The target is bacterial ribosome-binding factor A.

Target sequence: MTRRMERVSHAIRDVVSRVILHELGDPRIGFVTVTQVKVAADLRSARVFYSVMGSDAQHRTTERGLRDAASHIQNIVADELDMKFVPRLTFQFDESVGRSLRISHLIEQAKQGRTVEDIEEPPVPPVP

Starting minibinder sequence: GMSPAERRRFLERLYRRYKQFVKDGPRSLGKDIREYFELVEEGADPRLVALIRRRLIALDEFIRLTAARAERVEREINR

Computed backbone of the complex, before any changes:
Amino acid sequence: MTRRMERVSHAIRDVVSRVILHELGDPRIGFVTVTQVKVAADLRSARVFYSVMGSDAQHRTTERGLRDAASHIQNIVADELDMKFVPRLTFQFDESVGRSLRISHLIEQAKQGRTVEDIEEPPVPPVP
Amino acid sequence: GMSPAERRRFLERLYRRYKQFVKDGPRSLGKDIREYFELVEEGADPRLVALIRRRLIALDEFIRLTAARAERVEREINR
Repeated sequence: MTRRMERVSHAIRDVVSRVILHELGDPRIGFVTVTQVKVAADLRSARVFYSVMGSDAQHRTTERGLRDAASHIQNIVADELDMKFVPRLTFQFDESVGRSLRISHLIEQAKQGRTVEDIEEPPVPPVP
Repeated sequence: GMSPAERRRFLERLYRRYKQFVKDGPRSLGKDIREYFELVEEGADPRLVALIRRRLIALDEFIRLTAARAERVEREINR
């Protein structure tokens, strides 16, 4: 990732995090944390990874809320960034935090002599 | 939109959830780190050890991110 891509990623993360907190009146989106932003090399698209605190039902409600608000968030980001072209934003649930909360299971399997090939992990739910 | 009172109650709930996570959620992180170093010394599968290490780092980062967001929410409550 280039320095320009890194700067754009950080700027998008900061703006989106603030927008979710301050400017959306949708209560469905309240427990969202933006965890990372990955900008495409051509700077035309960016994936915004997020984590949700709460139940699976709260996650589905939040996902719907973010999907419904995506164009509005995009417009605010475009207005706030001093860029000629603003990447198109998509939102993706970040499973890494949920998997990280289950480190003890992985440690136990390692103590049993298991290898990474012996372990397959399904998608994990949001942070409880 | 939310009314000012509704928004304040929402921010207070958000603040409590973030503070609870920072306080309680990763309480076992220190234990997991010690067990990670034991696995390294015992010669556990290197790729699995690397995966565990990445997840410990990710959890630590998320705790720090959540603490920072709690501070931002607190400032918003007091504005």

All structures here are computer models, and every effect on binding is predicted from them rather than measured.

The first variant, R17K+Y18K+L56M, ranks far worse than the starting design. In the binder's first helix, R17 lies against target F31 and M53, while Y18 touches target M53 and hydrogen-bonds to the backbone of target V32. In its second helix, L56 meets target I103. The variant cannot be placed reliably, though trading an aromatic ring for a charged lysine plausibly suits this nonpolar patch poorly. The start remains the working design.

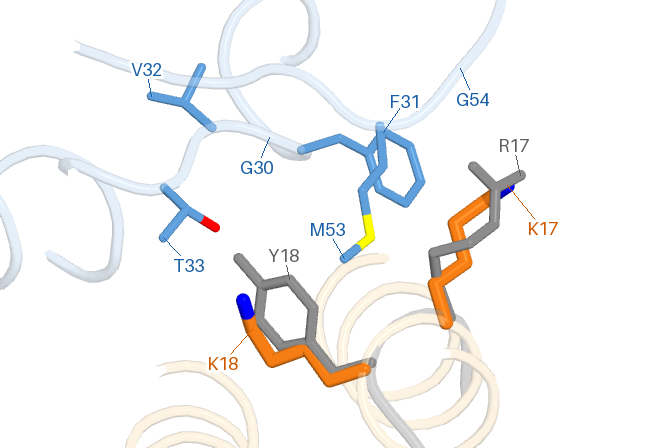
R17K and Y18K near target F31, V32 and M53, with the variant laid onto the earlier pose; old side chains are gray, new ones orange and target residues blue. The close-ups each come from a single predicted structure, whose polar contacts are dashed; the text counts only contacts that most of the models share.

Y18F+T66V is predicted to impair binding and is dropped. Each substitution removes a hydroxyl: the one binder Y18 can offer to the target's V32 backbone, and that of binder T66, which only grazes target M53. With the variant's position uncertain, the cause stays open.

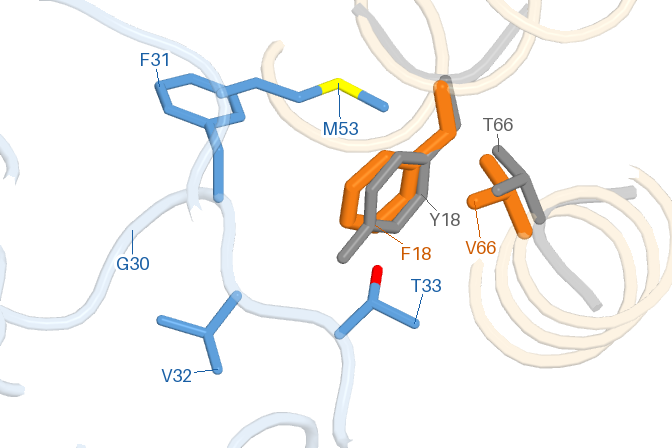
Y18F and T66V with target F31, V32, T33 and M53.

With D45N+R47L+R69I, the modelled interaction gets much weaker. Binder loop residue D45 hydrogen-bonds to the backbone of target V116, binder R47 forms a salt bridge with target E117, and binder R69 rests on target T33. Leucine cannot make that salt bridge, which may contribute, but no dependable model of the complex emerges. The working design stands.

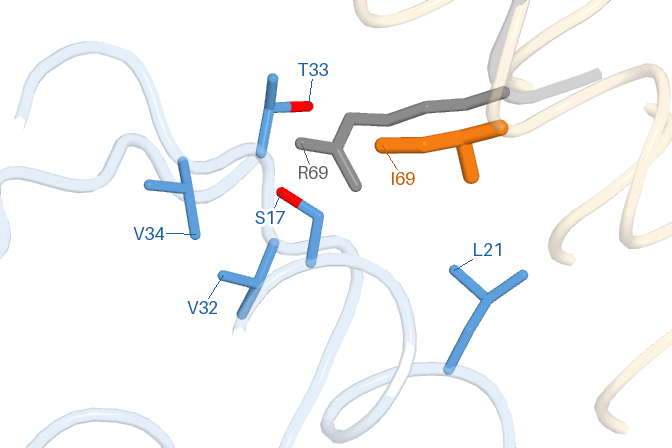
R69I beside target S17, L21 and T33.

F10W+F62Y ranks worse and is also set aside. Both substitutions enlarge aromatic residues: binder F10 touches target G30, and binder F62 covers the strand residues T33, T35 and S51 of the target, along with its M53, V97 and V127. The new rings have no trustworthy placement, so contacts cannot explain the decline.

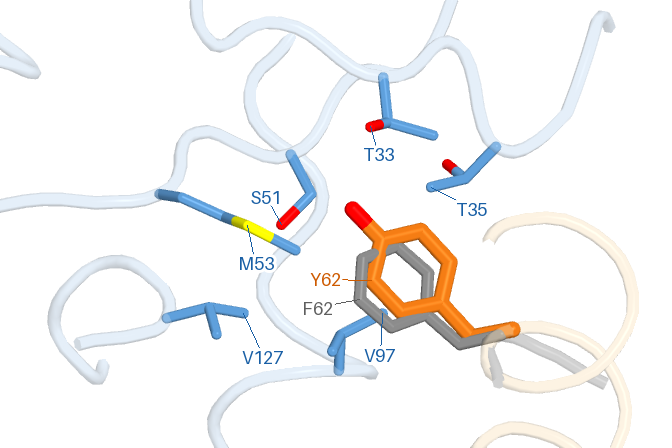
F62Y near target T33, T35, S51 and M53, with the variant laid onto the earlier pose.

A44K+R69Q is predicted to improve binding and becomes the working design. In the binder's loop, A44 hardly reaches target A110, whereas the longer K44 lies along target K111 and hydrogen-bonds to its backbone. Binder Q69 gives up the arginine's contact with target T33 for a hydrogen bond to the backbone of target S17. Either new bond could help, even though binder D32 loses its bond to target S104.

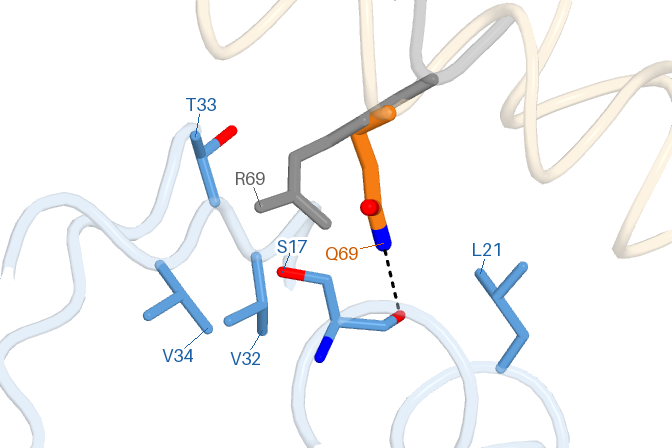
R69Q among target S17, L21 and T33.

L65I+Q69M ranks far below this working design and is discarded. Binder L65 touches target T35, and isoleucine moves its branch closer to the main chain. Methionine cannot reproduce the amide hydrogen bond from binder Q69 to target S17. These are possible costs only, since the variant finds no convincing position on the target.

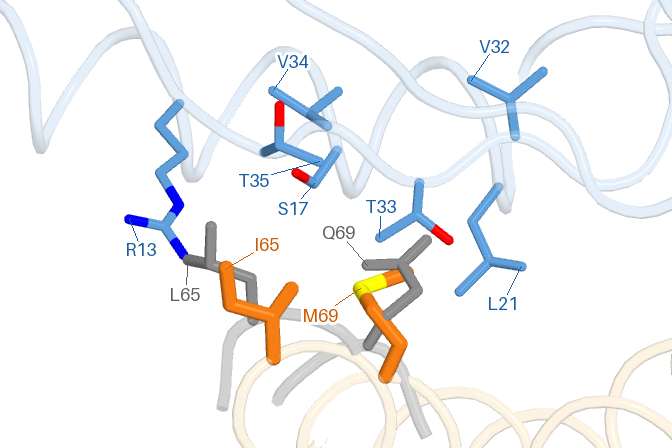
L65I and Q69M near target R13, S17, T33 and T35.

Y18N+I52L+Q69Y is predicted to impair binding severely, leaving the working design unchanged. Asparagine removes the binder ring that covers target F31 and M53. Leucine reshapes binder position 52, which nestles among I103, L106 and I107 on a target helix, and tyrosine puts a bulky ring where binder Q69 bonds to target S17. The modelled complex is too uncertain to separate these effects.

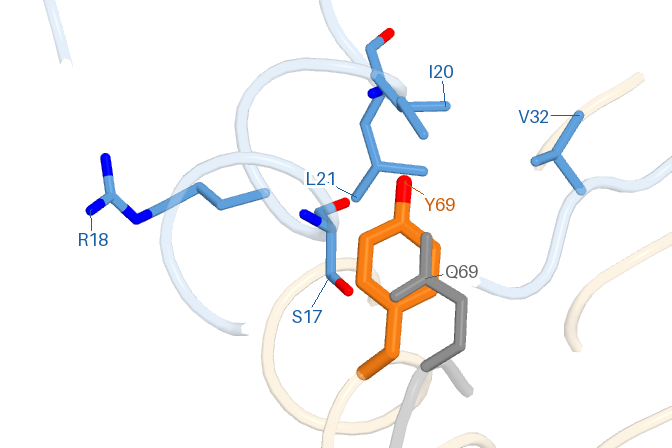
Q69Y near target S17, R18 and L21, with the variant laid onto the earlier pose.

L14I+L56A also makes the modelled interaction much weaker and is not kept. Binder L14 leans on target F31, and binder L56 on target I103. Isoleucine changes the shape of one side chain, while alanine removes most of the other. Poorer nonpolar packing is a reasonable guess, with no reliable arrangement to confirm it.

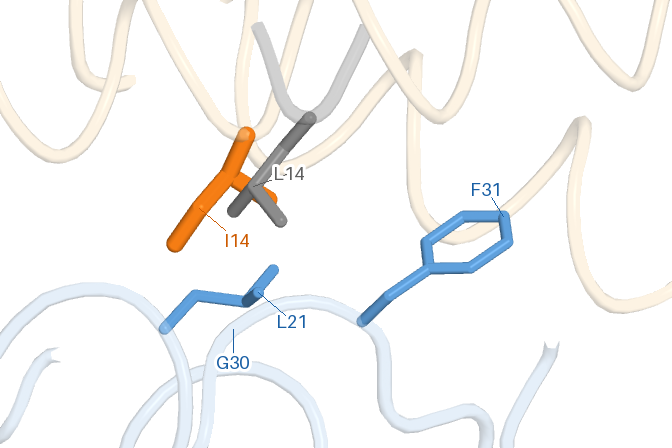
L14I beside target L21, G30 and F31.

F10W+Y18F+T66V ranks better and is carried forward. Binder F10 touches target P27 in the working design, and the broader W10 reaches target L21 and G30 as well. Binder F18 keeps the ring contacts with target F31 and M53 without the hydrogen bond, and binder V66 now meets target M53. Wider nonpolar coverage probably helps. All three substitutions appeared earlier in variants that ranked worse, so their effect seems to depend on the surrounding sequence.

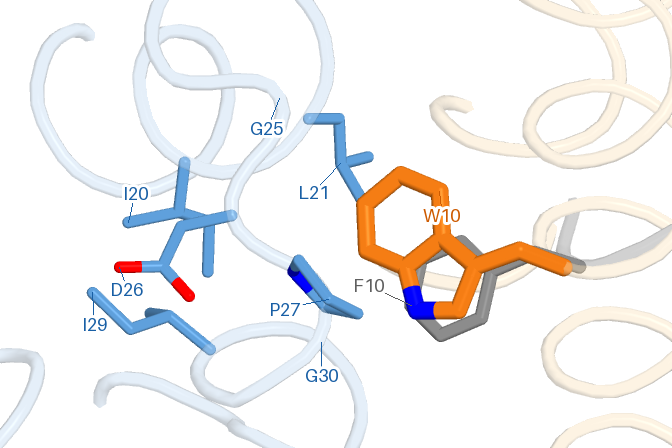
F10W with target L21, P27 and G30.

D32N+F62L+V66T is predicted to impair binding and is rejected. Binder N32 still touches target I103 and I107 but lacks the hydrogen bond to target S104 that D32 makes in the working design. Binder L62 keeps target T33 and V97 but loses T35 and S51, suggesting that leucine covers the strands less well than a flat ring. Binder T66 exchanges contact with target M53 for a hydrogen bond to target T33.

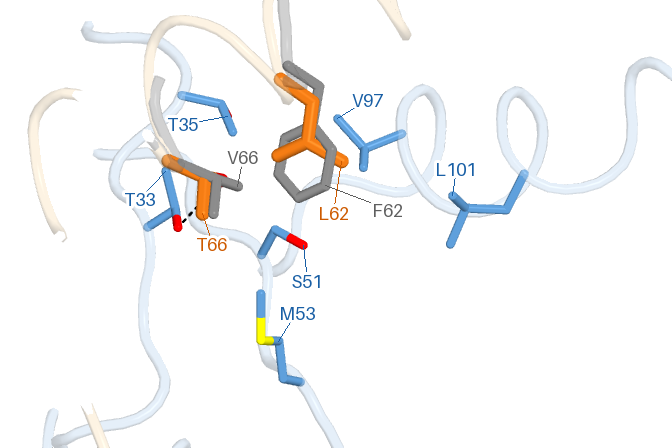
F62L and V66T near target T33, T35, S51, M53 and V97.

With L14G+F62Y, the modelled interaction gets stronger, giving a new working design. Binder Y62 preserves the phenylalanine's contacts, adds target V127 and hydrogen-bonds to target S51, whose hydroxyl is a natural partner. Glycine at binder position 14 gives up nearly all of the leucine's contact with target G30 and F31, but binder W10 now reaches F31, perhaps using the vacated space. Binder Q69 also gains a bond to the backbone of target V32. Neither substitution can be credited alone, and F62Y ranked worse in an earlier combination.

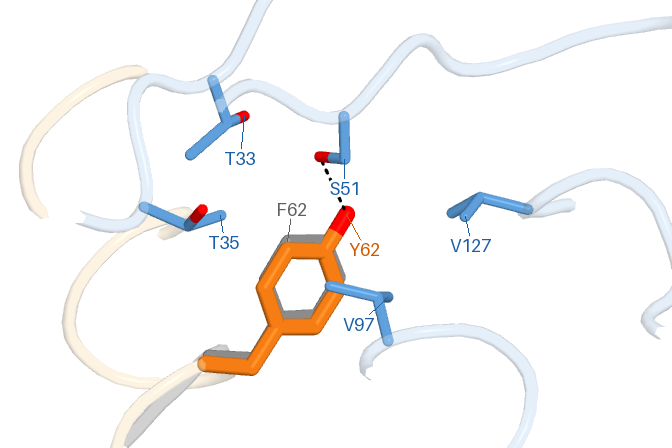
F62Y among target T33, T35, S51, V97 and V127.

K44A+L48F ranks worse, so the working design stays. Alanine at binder position 44 loses both the contact and the backbone hydrogen bond with target K111. Binder F48 keeps the leucine's partners, target L106, A110, T115, V116 and I119, and adds target Q109 and R114. The lost lysine interaction may outweigh this wider reach.

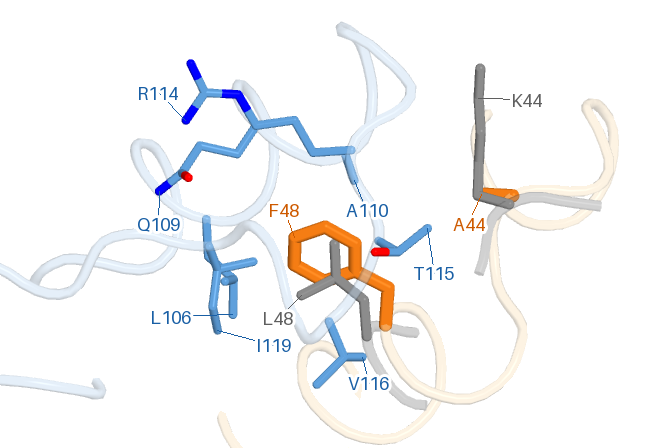
L48F and K44A with target L106, A110, T115, V116 and I119.

F18G+I52M+R79F is predicted to impair binding greatly and is dropped. Glycine strips away the binder ring facing target F31 and M53 and may destabilize the first helix. Methionine replaces the branched binder I52 against target I103, L106 and I107, and phenylalanine cannot make the hydrogen bond from the binder's terminal R79 to target H22. The variant has no well-defined placement, so any of these could matter.

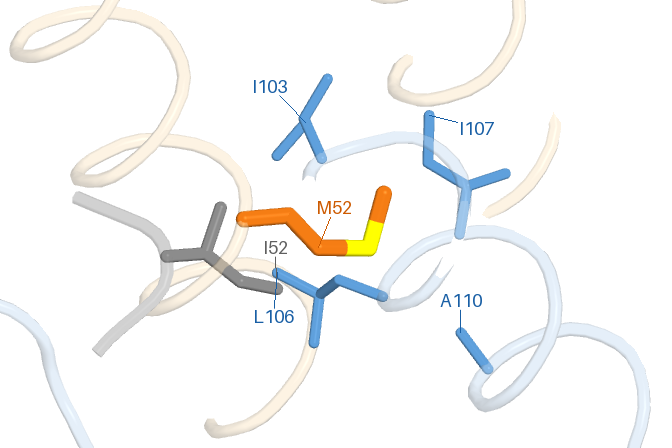
I52M beside target I103, L106, I107 and A110.

L48F+A68E ranks about level with the working design and is not adopted. Binder F48 again reaches target Q109 and R114, this time losing V116. Binder A68 has no consistent partner, whereas E68 forms a salt bridge with target R13. These additions bring no clear predicted gain. The result does hint that F48 is tolerated and that K44A was the costlier part of K44A+L48F.

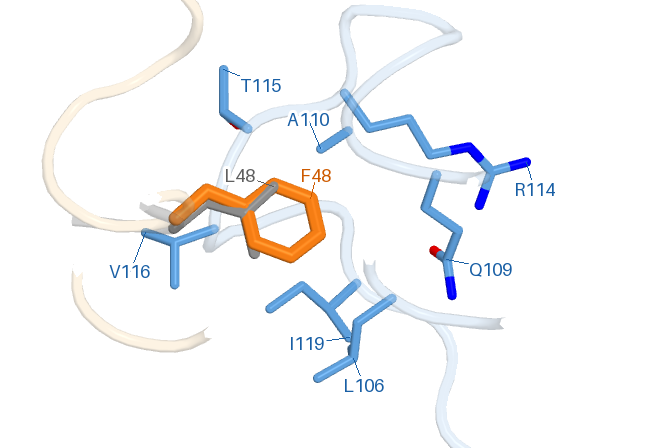
L48F with target Q109, A110, R114 and V116.

R13Q+R72E weakens the modelled interaction and is set aside. Binder Q13 touches target F31 just as the arginine does. Binder R72, however, forms a salt bridge with target D14 and lies along target S17 and R18, while E72 touches only target L21. Reversing the charge near an aspartate is the likelier cost, and binder Q69 also loses its bond to target S17.

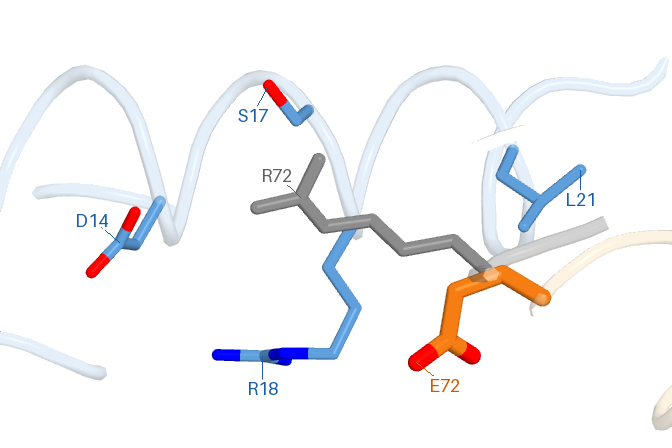
R72E near target D14, S17, R18 and L21.

W10I+R79L ranks worse and is not carried forward. Binder W10 spans target L21 and F31, but the smaller I10 touches only target P27. Binder L79 loses the arginine's hydrogen bond and contact with target H22. Binder R13 and R17 also leave target F31, so the first helix appears to cover that loop less well, despite new bonds from binder R7 to the target backbone.

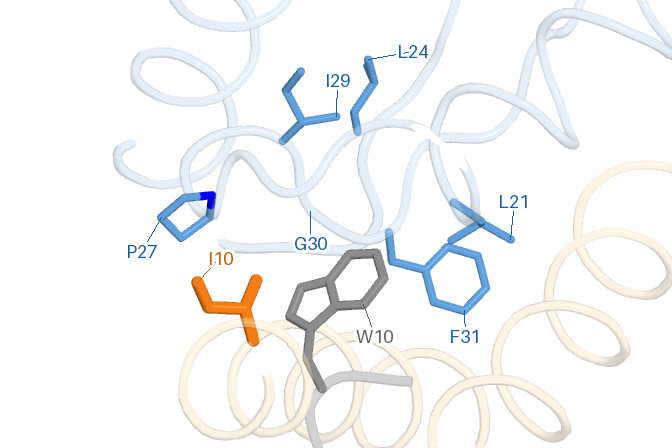
W10I among target L21, P27 and F31.

K44A+L65A is predicted to impair binding, and the working design is retained. Binder A44 again loses the link to target K111. Binder L65 rests against target R13 and T35, whereas A65 only brushes the nearby surface. Both truncations remove contacts, and this second decline with K44A is consistent with a useful role for the lysine.

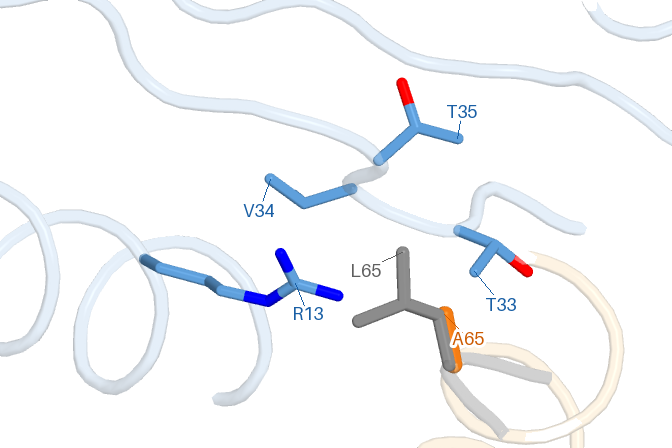
L65A near target R13, T33, V34 and T35.

The best design overall is therefore the one produced by L14G+F62Y, carrying F10W+L14G+Y18F+A44K+F62Y+T66V+R69Q relative to the start. It ranks far better than the starting design, and its interface is modelled with confidence.

Final sequence: GMSPAERRRWLERGYRRFKQFVKDGPRSLGKDIREYFELVEEGKDPRLVALIRRRLIALDEYIRLVAAQAERVEREINR

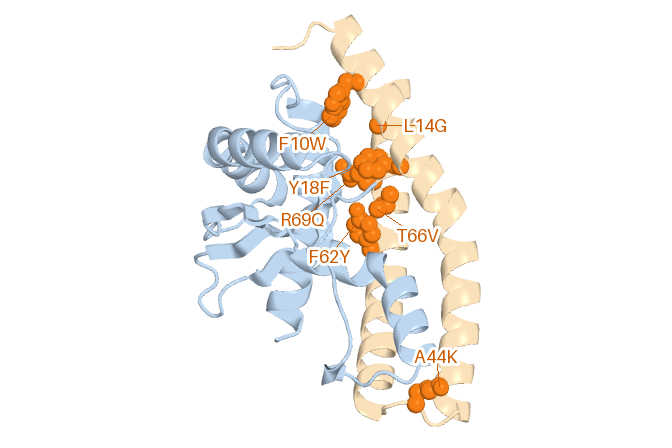
The final complex, with the target pale blue, the binder pale orange and the side chains that differ from the start as orange spheres.

The predictions favor a binder that covers several nonpolar patches and holds their edges with polar contacts, although every variant combines substitutions, so individual preferences are inferences. Around target L21, F31 and M53, they favor large rings: tryptophan at binder position 10 and an aromatic at 18, whose hydroxyl appears dispensable. In that setting, position 14 can be as small as glycine. Over the target's T33, T35 and S51, they favor an aromatic at binder position 62, finally a tyrosine bonded to S51, with leucine at 65 alongside. Target I103, L106, I107 and A110 are met by branched nonpolar residues at binder positions 48, 52 and 56, with phenylalanine apparently tolerated at 48.

At the edges, the favored design uses binder K44 and Q69 to reach the target backbone at K111, S17 and V32. It pairs binder R47 with target E117, binder R72 with target D14 and binder R79 with target H22. The predictions argue against combinations that remove the ring at binder position 18, shrink residues 10, 44, 56, 62 or 65, replace the amide at 69 with methionine or tyrosine, or put a negative charge at 72. Extra contacts alone do not guarantee a better ranking, and a substitution that fares poorly in one sequence can still belong in another.